# Designing a minibinder against molybdenum cofactor guanylyltransferase

Target, molybdenum cofactor guanylyltransferase from Synechococcales (possibly one domain of it): MEPRQQPPAKRQQPLPNPGAWSTDAGLRCCLLSGGASRRMGRDKALLPHPAGGCWLDHSLRQLAALGAPLTLLSGHDSHLSRASQLAASLTVPLELLHEPSPPQGPLIALGRLMHHYPNQLLLLCPVDMPALDLATLRQLLRAASSTDLSQSSQSDSSHRDLSQPSLIHVAHDGSQAQPLLGLYPADGRHRRSLEASLAAGERSLQRWLAVVGSQAVPLPAGPLLNANRPGDLDQFNRGDGS

Starting binder, 74 residues: SFEYIVRLPKEGGRARMMVKFTLEDGSIEIVSGDTPEEILARSLPYFRGRPRHLKLLLILVDNYRKIVAAEAAQ

This is the structural model for those sequences.
């Protein structure tokens, strides 16, 4: 007599399927606050912002105003806890993705994001652009949509979702590309290329972008200023007449 | 290699915290809870032996408690 009818009882309860976490193909705004940003003993993301709160707060609020779900990718417990304090006041869902320490660079970070958010359009945004504003973010989104629409309208099988561009678009401040501010489709082609490049030891985001292709989007330099010191924002807060 | 994502509800949405774990063998497990006590209880076994991550989880659950309390006051 073998009582083999006993099912495995625990953990066999209907837990959400991993595939049910997200299958949406829409926009997701991803703030990256990891990395060695403790220059001069200060955490840049937690520096006071002229608009109130800290740099992290400001970036999250600007991205939330786009109306898409948010992810904060960080290896800093203080950034994750701070963002969780804001969740009650945000008008969009917030996800907190813990990054292992030490940070391993932006290409691995992008791979992590594409792994967790397949088939979404990822807007990457670094926390060290504290002057970045909604108008500039919308300018990036508009430029990317126009480029994809132009190329997509040449296609015969054209039920293209206009919210899902096929190209990577990266910000350009007039002097240099800013690839941590950009639109990264997490489609199968990009995910497979990124996984292969990471497995082969590639760690440079710029070199990977050269392999898969990207489109530069000219944007105003002021909002894209990479701030590294407490006083870097003062040039944008001087005189209201400017 | 311990990796997880915490989903917190937005203002005015369904108030349900979720945690997605990537385990050491690469498998995925998702837990959720309708109350702060439920999500803590269901998440806690994954943080065994990880006191720094557990400290962070307790902070995240406390902030979820504030979201739930704010919605109840509406």
């Amino acid at each position: 007599m073998e009582p083999r009818q006993q099912p495995p009882a625990k953990r066999q309860q209907p837990l959400p399927n991993p595939g049910a976490w997200s299958t949406d193909a829409g926009l997701r705004c991803c703030l990256l606050s990891g990395g060695a940003s403790r220059r001069m003993g200060r955490d840049k993301a937690l520096l006071p912002h002229p608009a109130g709160g800290c740099w992290l707060d400001h970036s999250l609020r600007q991205l939330a105003a786009l109306g898409a779900p948010l992810t904060l990718l960080s290896g800093h417990d203080s950034h994750l806890s701070r963002a969780s304090q804001l969740a009650a006041s945000l008008t969009v869902p917030l996800e907190l993705l813990h990054e292992p320490s030490p940070p391993q660079g932006p290409l691995i970070a992008l791979g992590r994001l594409m792994h967790h958010y397949p088939n979404q359009l990822l807007l990457l945004c670094p926390v060290d652009m504290p002057a970045l504003d909604l108008a500039t973010l919308r300018q990036l989104l508009r430029a990317a949509s126009s480029t994809d629409l132009s190329q997509s309208s040449q296609s015969d099988s054209s039920h293209r979702d206009l919210s899902q561009p096929s190209l990577i678009h990266v910000a350009h401040d007039g002097s240099q590309a800013q690839p941590l501010l950009g639109l990264y489709p997490a489609d199968g082609r990009h995910r497979r290329s990124l996984e292969a490049s990471l497995a082969a030891g590639e760690r440079s985001l710029q070199r990977w972008l050269a392999v898969v292709g990207s489109q530069a989007v000219p944007l105003p330099a002021g909002p894209l200023l990479n701030a590294n010191r407490p006083g870097d924002l003062d040039q944008f807060n001087r005189g209201d007449g400017s | 290699s311990f990796e997880y994502i915490v989903r917190l509800p937005k203002e005015g949405g369904r108030a349900r915290m979720m945690v997605k774990f990537t385990l050491e063998d690469g498998s995925i497990e998702i837990v959720s809870g309708d109350t702060p006590e439920e999500i803590l209880a269901r998440s806690l076994p994954y943080f065994r032996g990880r006191p720094r991550h557990l400290k962070l989880l307790l902070i995240l659950v406390d902030n979820y408690r504030k979201i739930v309390a704010a919605e109840a006051a509406q």

The site centres on the target's L94–H98 strand and the helix running through D77–A88, flanked by W21, R112 and H116. The binder's first strand pairs with that strand, its V6 and L8 forming backbone hydrogen bonds with target L96 and L94, while its second helix lies against the target helix.

All structures and binding effects here come from computation, and none has been measured. Each mutant is compared with the template, the best design up to that point.

## M18K

What happens when M18, on the binder's second strand, becomes lysine?

Result: Predicted affinity rises. Lysine keeps methionine's contact with target W21 and adds a hydrogen bond to the backbone of target A20, which binder I30 now also touches. A long chain with a polar tip appears to suit this spot. M18K enters the template.

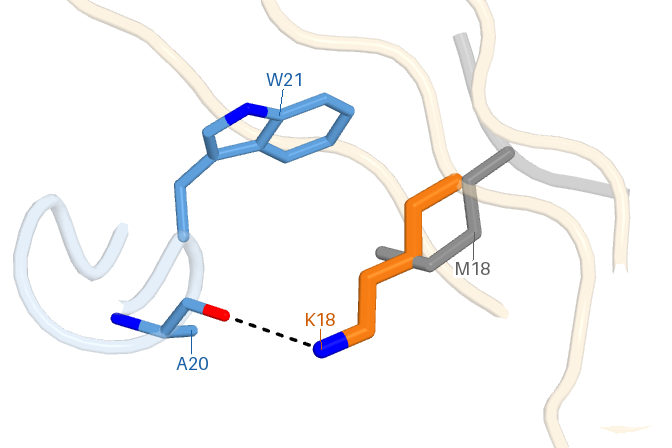
M18K beside target A20 and W21, with the old side chain gray, the new one orange and target residues blue. Here and below, any dashes link polar atoms that lie close in one sampled model; the description keeps to bonds found in a majority of the models.

## I30V

Does it matter if I30, on the binder's third strand, loses a carbon?

Result: The mutant ranks about the same. Valine rests on target A20 and W21 as isoleucine does, so the extra carbon seems dispensable. The template keeps I30.

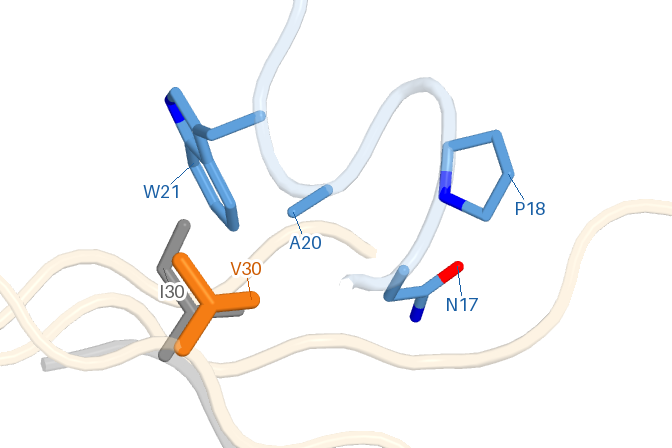
I30V with target P18, A20 and W21.

## N63E

How does glutamate fare at position 63, in the binder's second helix?

Result: It is predicted to impair binding severely. Glutamate still touches target S84 and Q85 but loses asparagine's hydrogen bond to S84, and binder K18 loses its bond to target A20. The longer, charged side chain probably fits poorly against this helix. N63 stays.

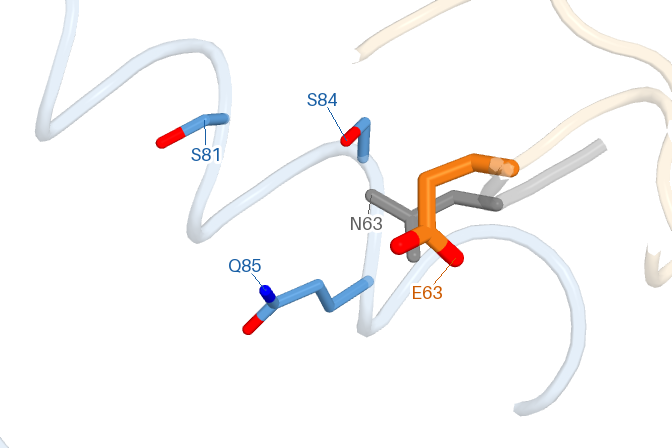
N63E with target S81, S84 and Q85.

## L23W

What does tryptophan do in place of L23, on the binder's second strand?

Result: Predicted affinity is essentially unchanged. Neither residue makes steady contact with the target. Neighbouring binder T22 gains a contact with target H116, without evident benefit, and the mutation is not kept.

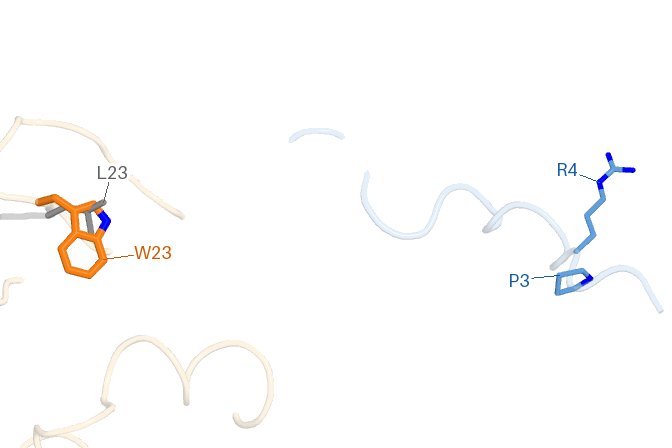
L23W with target P3 and R4.

## Y46E

What if Y46, in the binder's first helix, becomes glutamate?

Result: The mutant is expected to be a much weaker binder. Tyrosine has no steady target contact, whereas glutamate forms a salt bridge with target R11. However, binder E11 loses its backbone bond to target L90, and binder K18 and I30 let go of target A20. Tyrosine may support the binder's own fold, and it is retained.

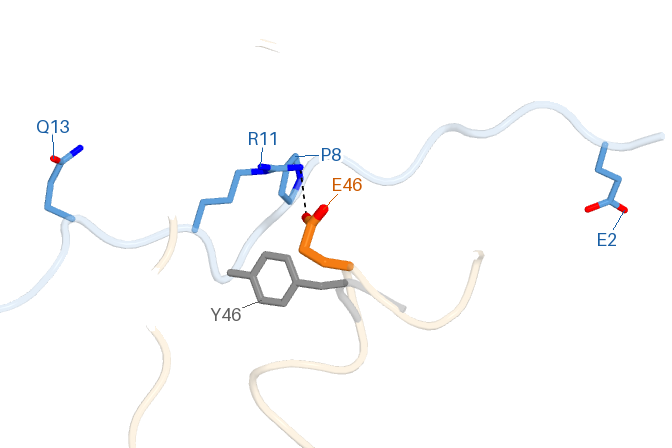
Y46E with target P8, R11 and Q13.

## E29K

What follows from reversing the charge of E29, on the binder's third strand?

Result: Predicted affinity falls sharply. Glutamate only grazes target P16, and lysine has no steady partner. Farther off, hydrogen bonds from binder E3 to target H116 and from binder E11 to target L90 disappear. The local contacts do not explain so large a drop. E29 stays.

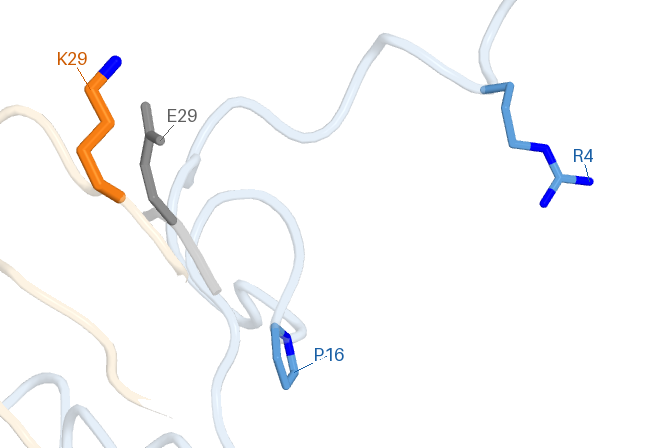
E29K with target R4 and P16.

## L56Y

How does tyrosine compare with L56, in the binder's second helix?

Result: It ranks far worse. Tyrosine keeps leucine's contacts with target D77 and L80, reaches target H98 and hydrogen-bonds to the backbone of target G75. Yet binder K10 and E11 lose contacts with target residues 89–91, suggesting that the bulkier ring changes how the binder sits. Leucine remains.

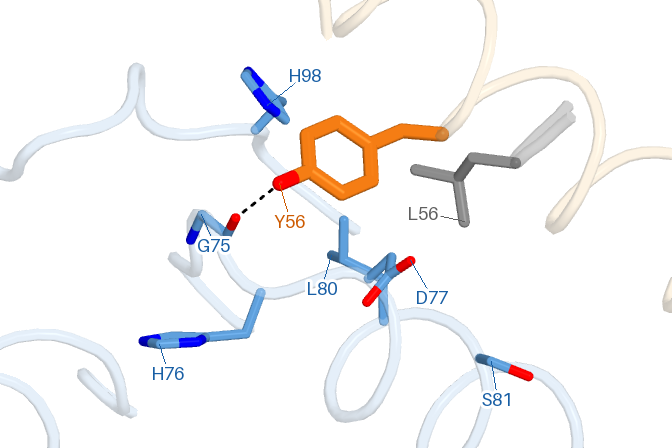
L56Y with target G75, D77, L80 and H98.

## R48E

Does the charge at position 48, in a binder loop, matter?

Result: Predicted affinity holds about level. Neither arginine nor glutamate engages the target steadily, which probably explains the indifference. The template is unchanged.

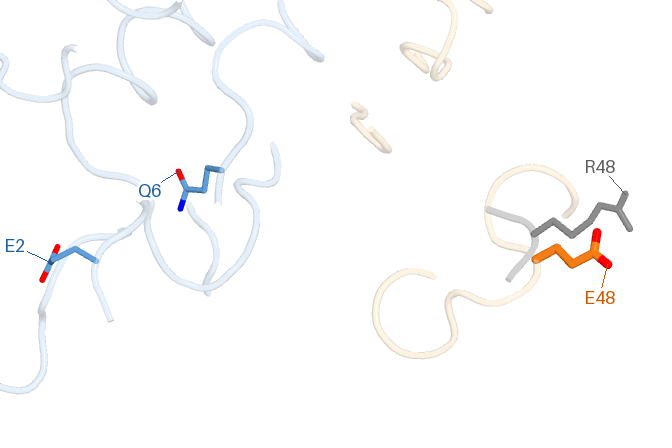
R48E with target E2 and Q6.

## N63H

What does histidine do at binder position 63?

Result: Predicted affinity is much lower. Histidine touches target S84 and Q85 and hydrogen-bonds to the S84 backbone, but the binder shifts, breaking the bonds from its E11 and K18 to target L90 and A20. Since glutamate also fares badly, the position seems to need asparagine's compact amide, which is kept.

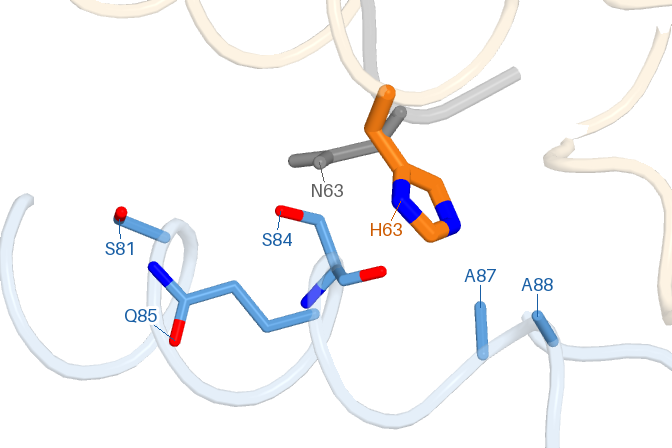
N63H with target S81, S84 and Q85.

## L60F

What happens when L60, in the binder's second helix, becomes phenylalanine?

Result: The mutant is expected to be a stronger binder. Leucine touches only target L96, while phenylalanine also reaches target L80 and S84. The ring likely fills a largely nonpolar space between the target's helix and strand, outweighing the loss of binder K18's bond to target A20. L60F is carried forward.

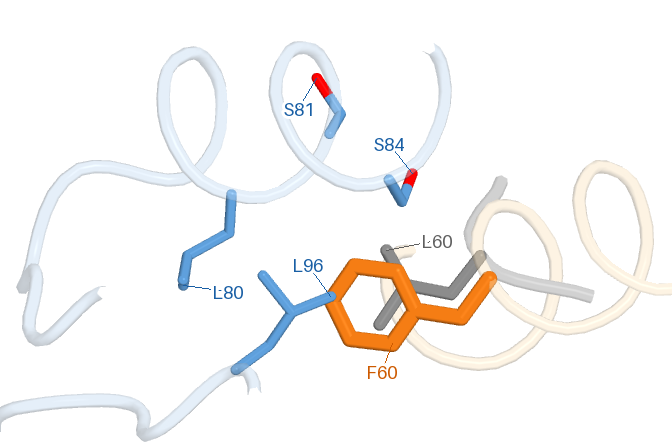
L60F with target L80, S84 and L96.

## I5W

How does tryptophan fare in place of I5, on the binder's first strand?

Result: It is predicted to impair binding greatly. Tryptophan keeps isoleucine's contacts with target E95, L97 and H116 and adds hydrogen bonds to target E95 and Y117. But binder E3 loses its contact with target R112 and its bond to target H116, moving toward target P100. The large ring may displace this end of the strand. I5 stays.

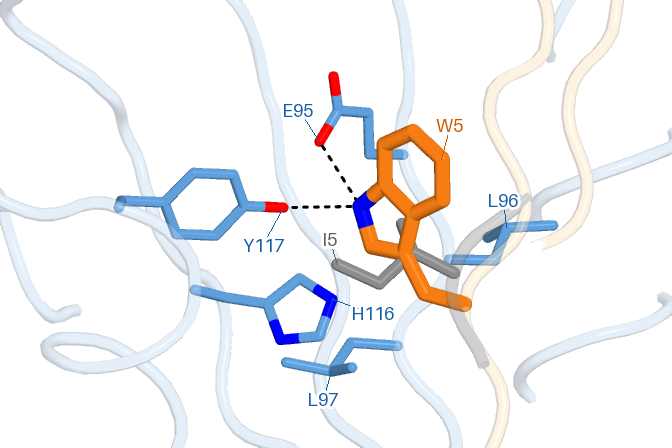
I5W with target E95, L97, H116 and Y117.

## V6I

What does one more carbon do at V6, on the same binder strand?

Result: Predicted affinity falls. The backbone bond to target L96 survives, and binder Y4 gains one to target H98, but binder E3 again loses its contact with target R112 and its bond to target H116. Even a little added bulk may reposition the strand. Valine is retained.

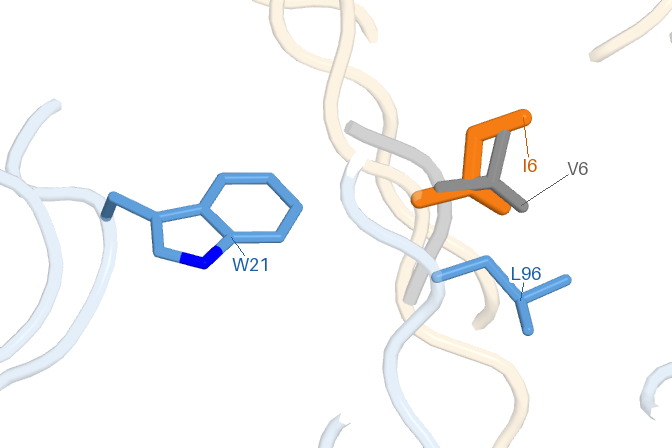
V6I with target W21 and L96, the old binder laid onto the new pose.

## L8E

What if L8, on the binder's first strand, becomes glutamate?

Result: The mutant ranks far worse. Leucine lies against target S84 and A87 while its backbone pairs with target L94. With glutamate, no reliable binding arrangement emerges, so new contacts cannot be described. Burying a charge on this largely nonpolar patch is a plausible cause. L8 stays.

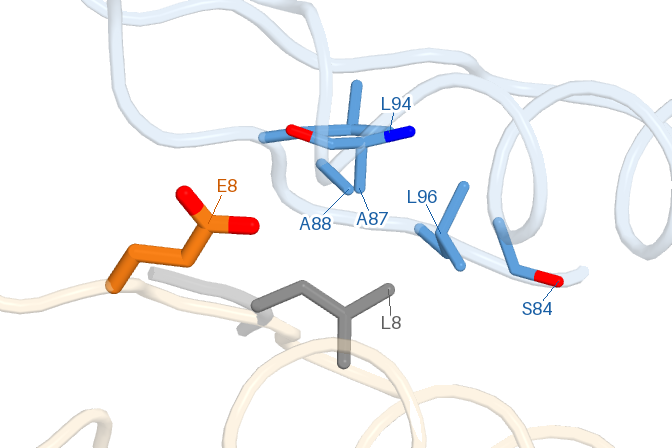
L8E with target S84, A87 and L94, the mutant laid onto the earlier design's pose.

## P9F

How does phenylalanine compare with P9, next along the binder strand?

Result: Predicted affinity is much higher. Proline only brushes target A87, whereas phenylalanine packs against target P93. Binder R7 gains a salt bridge with target D24 and a contact with target P93, and binder V6 now rests on target L96, although binder E3 loses some packing. Aromatic rings stack well on proline, and removing the binder's proline may also relax its strand. P9F joins the template.

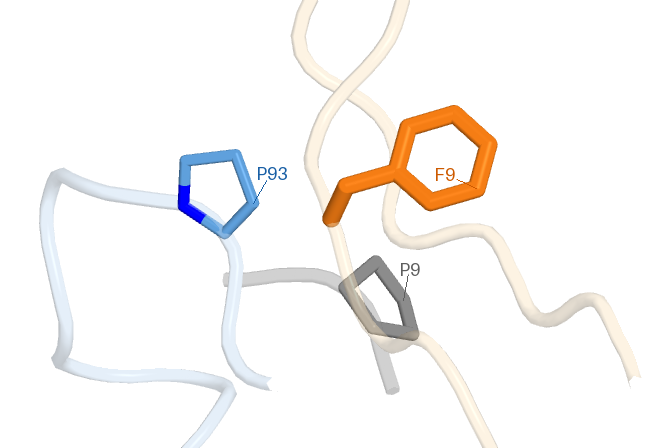
P9F with target P93, the old binder laid onto the new pose.

## I5L

Does it matter whether binder position 5 is isoleucine or leucine?

Result: Predicted affinity barely moves. Leucine keeps the contacts with target W21, E95 and L97, though both it and binder E3 stop packing against target H116. Given the tryptophan result, moderate size seems to matter more than branching. The template keeps I5.

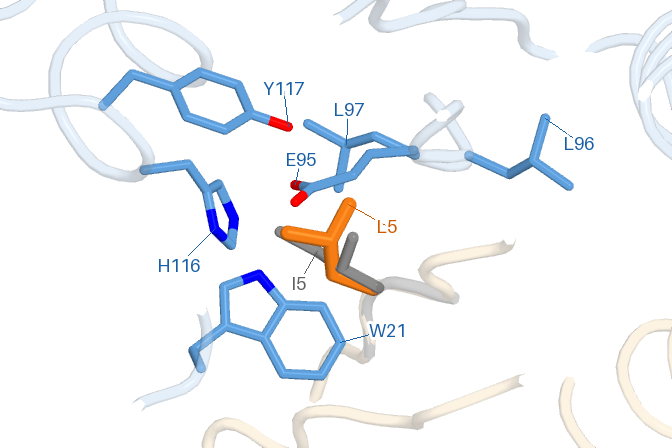
I5L with target W21, E95, L97 and H116.

## R52E

What follows from reversing the charge of R52, in the binder's second helix?

Result: The mutant ranks about the same. R52 forms a salt bridge with target D77 in the starting design, but has no steady target contact in the current template, and neither does glutamate. There is apparently little to lose. The mutation is not adopted.

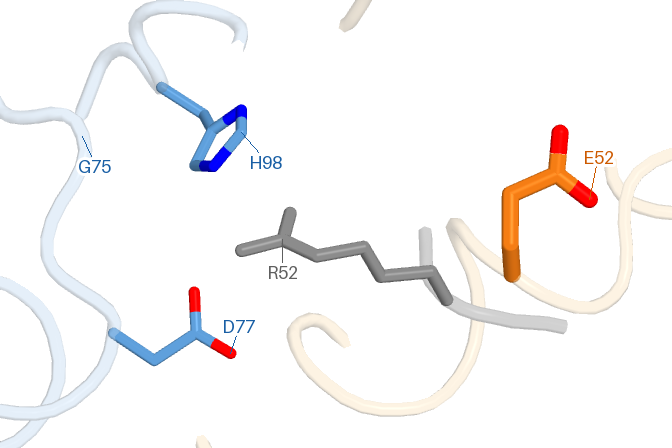
R52E with target G75, D77 and H98.

## L8I

How does isoleucine fare at binder position 8?

Result: Predicted affinity is similar. Isoleucine preserves the packing on target S84 and A87 and the backbone bond to target L94, though binder K10 loses a bond to the backbone of target A88. Unlike glutamate, either aliphatic residue seems to suit the patch. Leucine remains.

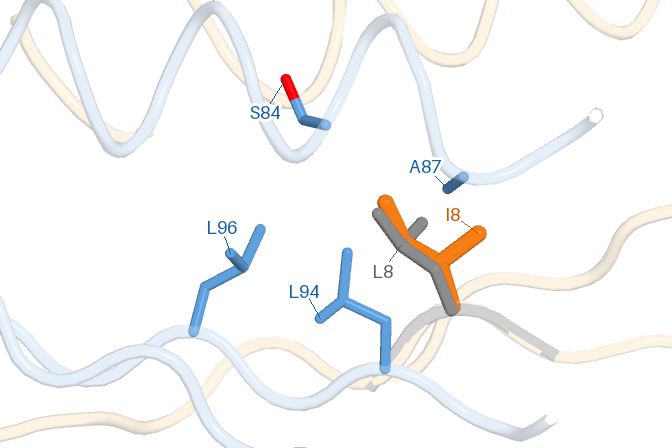
L8I with target S84, A87 and L94.

## R52M

What does uncharged methionine do at binder position 52?

Result: It is predicted to leave binding about the same. Like arginine, methionine finds no steady target partner, and binder K18 loses a backbone-directed bond to target W21 at no evident cost. Positive, negative and neutral residues all rank alike here. R52 stays.

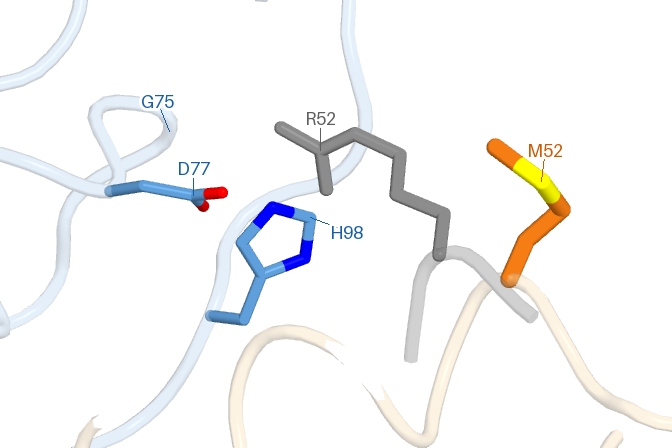
R52M with target G75, D77 and H98.

## The best design

The best design combines M18K, L60F and P9F and is expected to be a much stronger binder than the start, with a confidently predicted interface.

Its sequence: SFEYIVRLFKEGGRARMKVKFTLEDGSIEIVSGDTPEEILARSLPYFRGRPRHLKLLLIFVDNYRKIVAAEAAQ

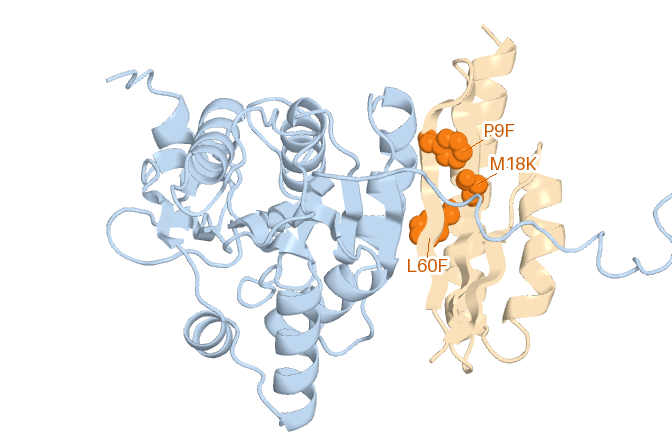
The whole final complex, with the target pale blue, the binder pale orange and side chains that differ from the start as orange spheres.

## What this target wants from a binder

The predictions favor a binder strand paired with target L94 and L96 through the backbone of binder positions 8 and 6. Along it, they favor a medium aliphatic residue at 5 and 8, valine at 6, and phenylalanine at 9 against target P93. Binder E3 forms a salt bridge with target R112, and binder R7 with target D24 and E95, although neither is mutated here. On the second strand, lysine at 18 lies on target W21 and reaches the nearby backbone.

On the binder's second helix, the predictions favor leucine at 56, phenylalanine at 60 against target L80 and L96, and asparagine at 63, bonded to target S81 and S84. Binder positions 23, 30, 48 and 52 tolerate the changes tried.

The predictions disfavor added bulk at binder positions 5, 6, 56 and 63, a negative charge at 8, and the mutations Y46E and E29K, even though Y46 and E29 hardly meet the target. A new hydrogen bond or salt bridge is not enough in itself: several mutants gain one, lose contacts elsewhere and rank far worse.